Researcher: The target is Immunity protein 8 from Deinococcus hopiensis: MSSGWSAGTERLPHPYNYGVTYQAEIQSWNIFGDWREPEEYEPADQQDFNLILQFEVGFLGEVGNEVFSIHVASLRFLQRSLLESRVVPLVQSIIVEQWDFSQIRRAIEDHLSNQQYENWEQLQRRTRLIGRSEFD

The starting nanobody, numbered sequentially along its chain, is: QVQLQESGGGLVQAGGSLRLSCAASGSTSFINAMGWYRQAPGKEREQVAGINSEGTTKYADSVKGRFTISRDNDTVYLQMNSLKPEDTAVYYCAAHAWLGPFSPDVGKYWGQGTQVTVSS

A model of the two together, with the target as the first chain:
Amino acid sequence: MSSGWSAGTERLPHPYNYGVTYQAEIQSWNIFGDWREPEEYEPADQQDFNLILQFEVGFLGEVGNEVFSIHVASLRFLQRSLLESRVVPLVQSIIVEQWDFSQIRRAIEDHLSNQQYENWEQLQRRTRLIGRSEFD
Amino acid sequence: QVQLQESGGGLVQAGGSLRLSCAASGSTSFINAMGWYRQAPGKEREQVAGINSEGTTKYADSVKGRFTISRDNDTVYLQMNSLKPEDTAVYYCAAHAWLGPFSPDVGKYWGQGTQVTVSS
């Protein structure tokens, strides 16, 4: 990010922690619209489901977090949807053959942990590639 | 938007029963779950019971066996039996809406609350 000045306008400087980077941390998980813990959750058909998984993301060792939602759907659900609608406009989605929370969690964690972050905006942008912010 | 209206709260003696109702209005076709939360003075709001569009229910351990959640269209009910003074709280209805089946476009809506007071 450049802190340079532009002619006729000025954005106020804010404090920077030069050279400091942060690791992402997912602090909690839940199934949107369901009270069961994701570790205990079982869809009626493990190979045919459509749901929203929510998670709180923040920086390891820092206060603060933000809730993101990600669409998780089985391949069979999407195949039926294509038969009905011809086009399925997927947004911020993970597609799986069957429900396996451990594998889904790891995929989301790997997406966030494959880089470090200089600030919150970078974390938000990275996470928005796969999920929708509570503030969107 | 979704609006929620609770009713059925009041004063009851320990051991008694109450039935709470929550009617949803507005964009209700997107509601995929409804439930009840409660908040006692000086405490954090806690989830009490939930029911999803498939009829699957869940309860807090503190109310299992005493409370029953049910749903009829866009109205959810909480039957509260064997009430204890520690059940005294403001009870809030909540609705979870999923606005698009192929994206994580979600919302959460709250009622204004109904007071339940259980006297010893």

Modeller: All structures and binding outcomes here are predicted by modelling, not measured.

Researcher: How does the binder fare with K58→R, A97→L, P101→G and S103→G?

Modeller: K58 in CDR2 rests on target W35. In CDR3, A97 grazes target F32, P101 makes backbone hydrogen bonds to target N50 and H71, and S103 meets target V91. Computed binding goes down sharply, with no reliable pose. Two new glycines may loosen CDR3, though no swap is isolated.

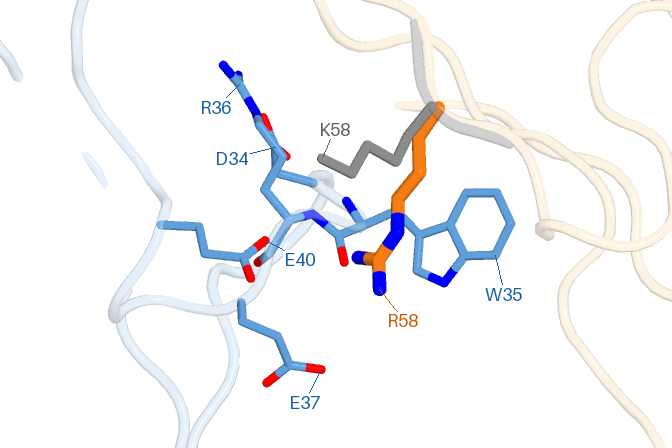
K58→R near target D34, W35 and R36, with the old side chain gray, the new one orange and target residues blue. Throughout, dashed lines are the polar contacts of just the one model drawn; the text counts only contacts that most of the models share.

Researcher: What about W98→F, F102→W, P104→Q and V106→K, all in CDR3?

Modeller: W98 lies against target N50, L51, I52 and H71. F102 nestles among target F77, L78, S81 and V88 through L90, pairing backbones with V91. P104 touches target S69, I70, Q92 and R132, and V106 covers target F32 and I52. The candidate ranks far worse, and its placement is uncertain. Extra bulk and polarity may disrupt this largely nonpolar packing.

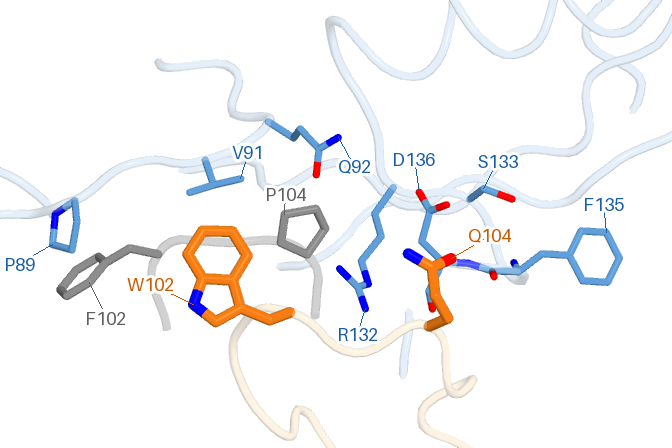
F102→W and P104→Q near target P89, V91, Q92 and R132.

Researcher: And K58→L with S103→L?

Modeller: These replace the side chains against target W35 and V91. The predicted effect is negative. Leucine might seem suited to both hydrophobic neighbors, but there is no dependable pose to explain the loss.

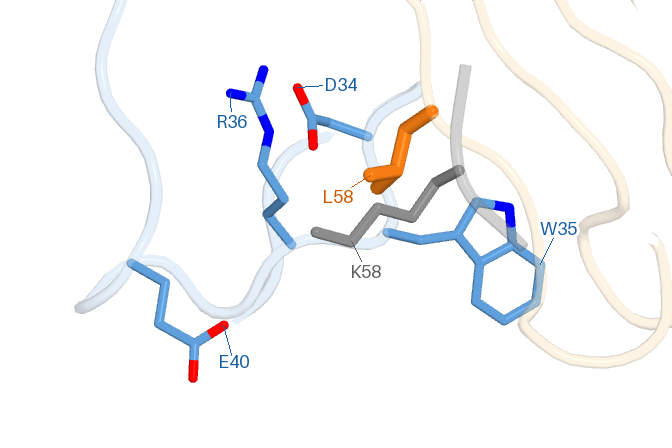
K58→L near target D34, W35 and R36.

Researcher: What do F102→M and G107→L do?

Modeller: F102 fills the hydrophobic pocket by target F77, while G107 in CDR3 only brushes target F32. Computed binding falls steeply, and no convincing complex forms. Flexible methionine may fill the pocket less well than a ring, or leucine may crowd the loop.

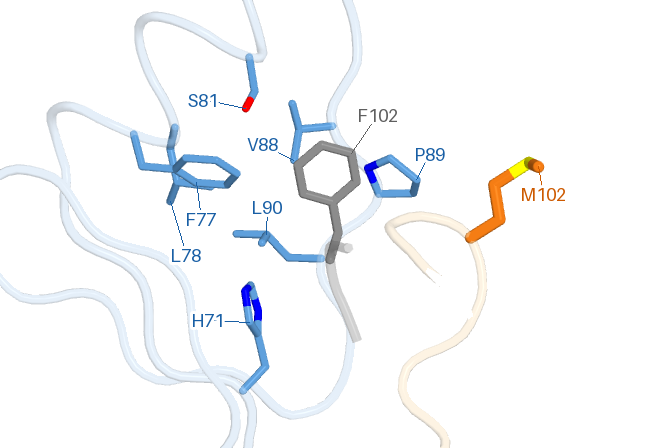
F102→M near target F77, L78, V88 and L90.

Researcher: Suppose we take N52→K, T56→V, F102→R and G107→D.

Modeller: In CDR2, N52 hydrogen-bonds to target D34 and T56 has no lasting contact. F102 and G107 sit as before. This ranks much worse, without a trustworthy pose. Burying arginine's charge in a hydrophobic pocket is a plausible cost, among several.

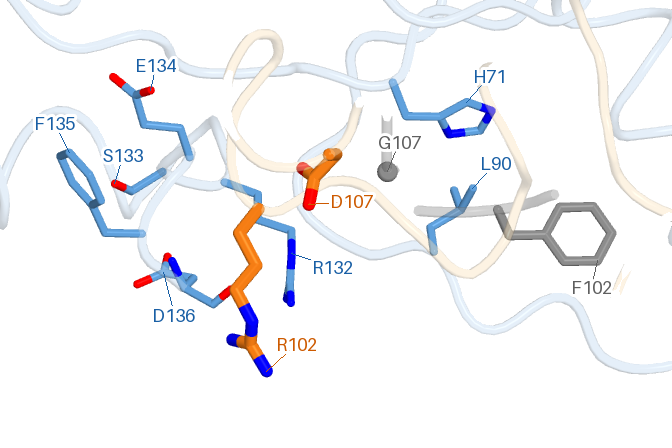
F102→R and G107→D near target H71, L90 and R132.

Researcher: How about T56→S and G107→A?

Modeller: T56 makes no stable contact, and G107 skims target F32. Computed binding goes up, so both swaps enter the running best. S56 gains a backbone hydrogen bond to target W35, while binder framework Q47 stops packing there. A107 has no persistent contact. The new bond may help, or alanine may steady CDR3.

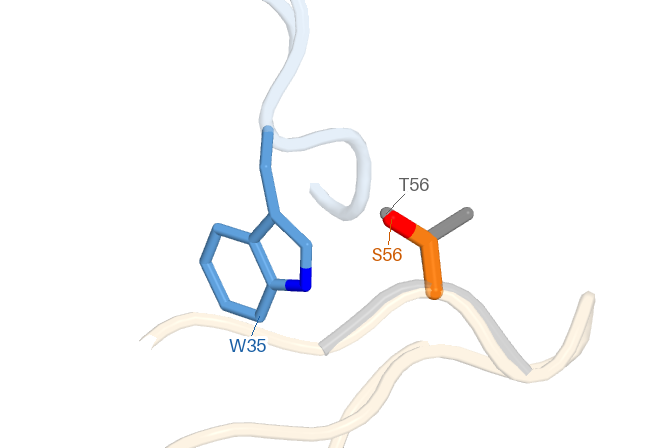
T56→S beside target W35.

Researcher: On that design, what about T57→A, F102→L, D105→H and V106→L?

Modeller: T57 in CDR2 grazes target W35, and D105 in CDR3 forms a salt bridge with target R132. F102 holds its pocket, and V106 covers target F32 and I52. The predicted effect is strongly negative, with the pose unresolved. Losing the charge pair and the aromatic ring could both matter.

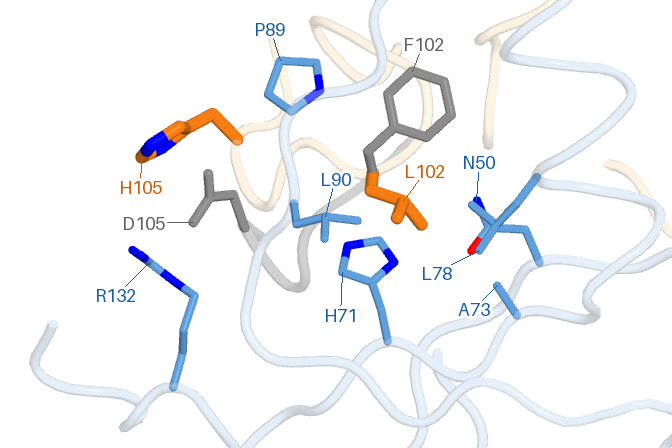
F102→L and D105→H near target H71, L90 and R132.

Researcher: And N52→L, E54→L, F102→L and V106→T?

Modeller: In CDR2, N52 now hydrogen-bonds to the backbone of target G33, and E54 pairs with target R36. F102 and V106 keep their hydrophobic contacts. Computed binding drops heavily, and no pose is credible. Leucines cannot make those polar links, which may compound the changes in CDR3.

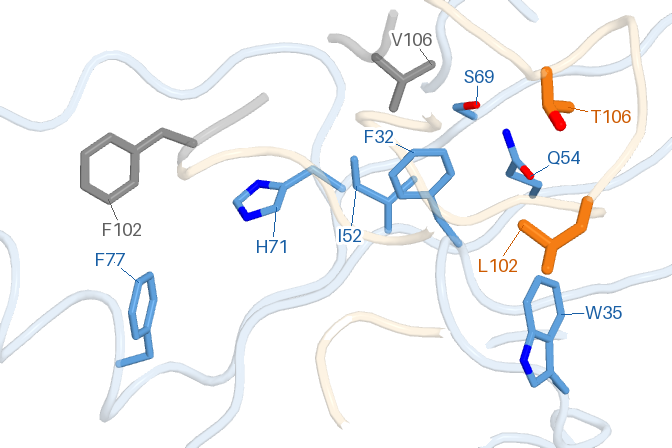
F102→L and V106→T near target F32, I52, H71 and F77.

Researcher: What happens with N52→R, A97→G, F102→L and P104→S?

Modeller: N52 bonds to target G33, A97 brushes target F32, F102 occupies the pocket, and P104 lies along target S69 through H71, Q92 and R132. The candidate ranks far worse, with no settled placement. F102→L recurs in these losses, making it a suspect, but always with companions.

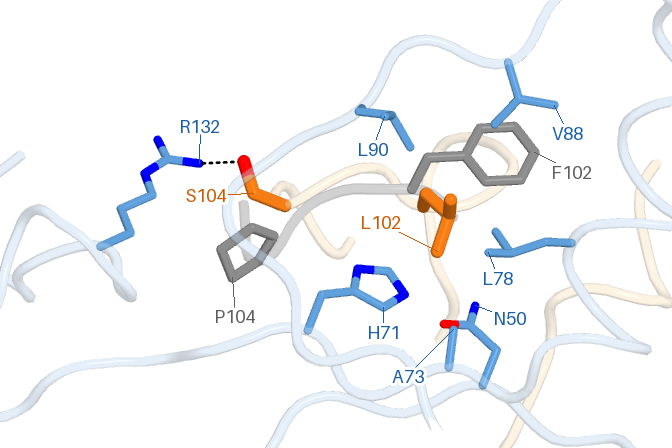
F102→L and P104→S near target H71, V88, L90 and R132.

Researcher: Where do K58→Y and W98→M lead?

Modeller: K58 leans on target W35, and W98 spans target N50 through I52 and H71. The predicted effect is positive, and this becomes the running best. Y58 keeps the W35 contact, while M98 meets target F32, L51 and I52. Binder N32 bonds to the backbone of target F32, and N52 reaches target D34 and W35, though S56 loses its hydrogen bond. Tyrosine may offer tryptophan a broader face, and methionine may adapt to the nonpolar patch. Their shares are unknown.

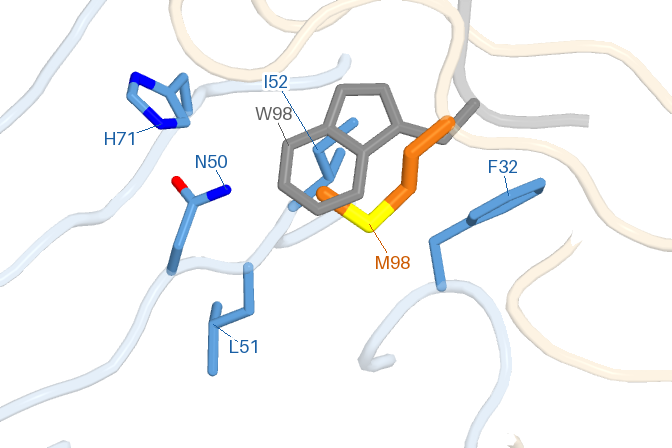
W98→M near target F32, L51, I52 and H71.

Researcher: From there, what about G50→L and V106→F?

Modeller: G50 in CDR2 scarcely meets target W35, and V106 rests on target F32 and I52. Computed binding goes down a long way. L50 now contacts W35, F106 adds target S69, and binder E54 and S56 gain contacts too. However, M98 loses target F32, F102 loses P89, and S103 loses V91. The added bulk seems to shift CDR3 from its seat.

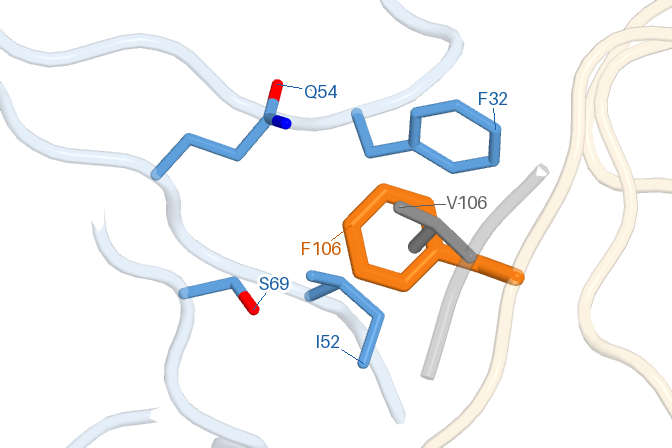
V106→F near target F32, I52 and S69.

Researcher: And G50→V with F102→I?

Modeller: G50 grazes target W35, while F102 fills the pocket and pairs backbones with target V91. This ranks worse. V50 and S56 press against W35. I102 stays in the pocket, adding target H71 and L78, but loses S81, P89 and the backbone bond. M98 and S103 again lose F32 and V91. Since both candidates enlarge position 50, bulk there may cause that shared shift.

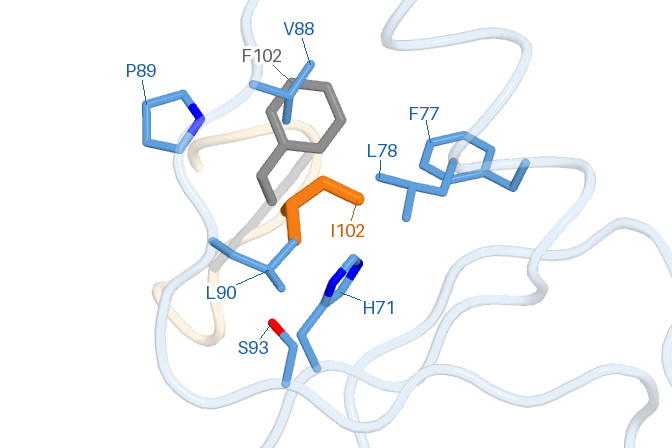
F102→I near target H71, F77, V88 and L90.

Researcher: How do S56→E and P104→R fare?

Modeller: S56 lightly touches target W35 and R36. P104 sits against target S69 through H71, V91, Q92 and R132. The predicted effect is severely negative, leaving no reliable pose. Arginine may be too long for proline's site and could repel R132, though glutamate may contribute.

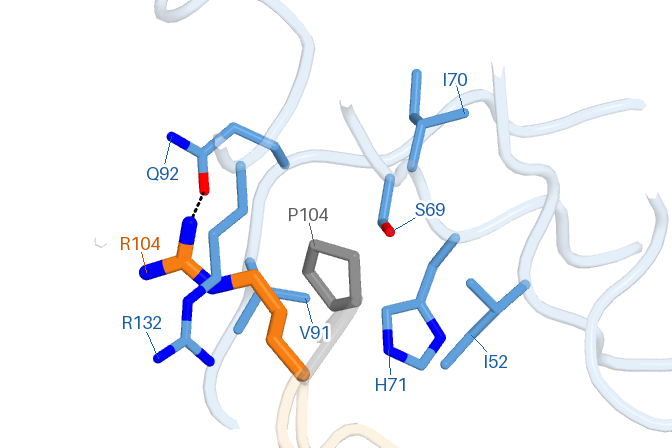
P104→R near target S69, H71, Q92 and R132.

Researcher: What about N32→L, N52→R, G100→S and V106→P?

Modeller: N32 in CDR1 hydrogen-bonds to the backbone of target F32, and N52 meets target D34 and W35. G100 in CDR3 has no regular partner, and V106 covers target F32 and I52. Computed binding goes up, and all four join the running best.

L32 settles on target N50, L51 and I52. R52 forms a salt bridge with target D34 and lies against Y41, while binder E54 engages target Y41, P43 and A44. P106 keeps F32, and S100 stays free. Binder A33 loses target G33, and M98 gives up F32 and L51. Nonpolar packing, charge pairing and a stiffer loop could all help. N52→R also appeared in a losing candidate, so its context probably matters.

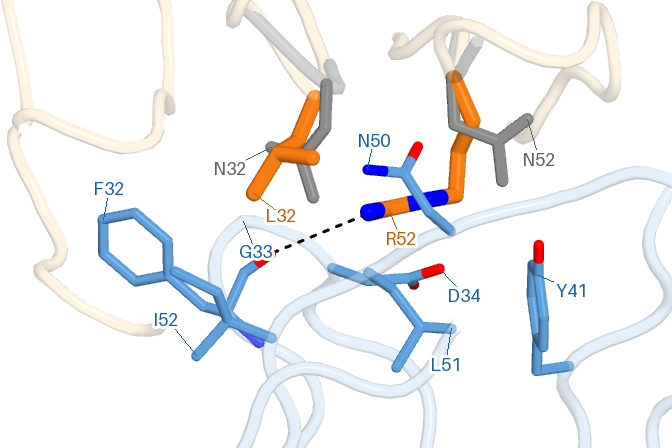
N52→R and N32→L near target D34, Y41, L51 and I52.

Researcher: And G55→N with K108→R?

Modeller: G55 in CDR2 brushes target A44, and K108 in CDR3 lies on target F32. The candidate ranks worse. N55 finds no steady partner, and R108 only skims F32. Reduced packing may explain it, or the CDR2 turn may prefer glycine.

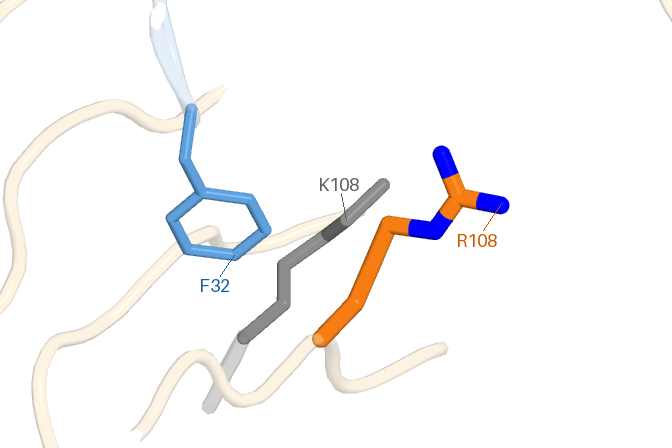
K108→R beside target F32.

Researcher: Which design is best overall?

Modeller: The one carrying N32→L, N52→R, T56→S, K58→Y, W98→M, G100→S, V106→P and G107→A. It ranks far better than the start, with a confidently predicted interface: QVQLQESGGGLVQAGGSLRLSCAASGSTSFILAMGWYRQAPGKEREQVAGIRSEGSTYYADSVKGRFTISRDNDTVYLQMNSLKPEDTAVYYCAAHAMLSPFSPDPAKYWGQGTQVTVSS

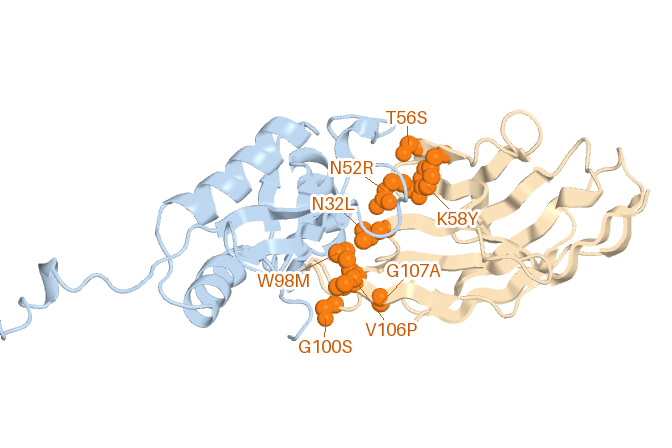
The final complex, with the target pale blue, the binder pale orange and side chains that differ from the start as orange spheres.

Researcher: What does this target want from a binder?

Modeller: The predictions favor keeping the CDR3 core: phenylalanine at 102 in the pocket by target F77 and V88, its backbone paired with V91, a small S103, compact P104, and acidic D105 opposite target R132. They also favor nonpolar L32 and M98 over target I52, with H96, P106 and K108 around target F32. In CDR2, they favor basic R52 facing target D34, aromatic Y58 on W35, and E54 hydrogen-bonding to Y41 and A44.

They disfavor replacing F102 or P104, enlarging G50, and putting large side chains at 106 or 107. Every swap came with others, so these single-position preferences remain inferences.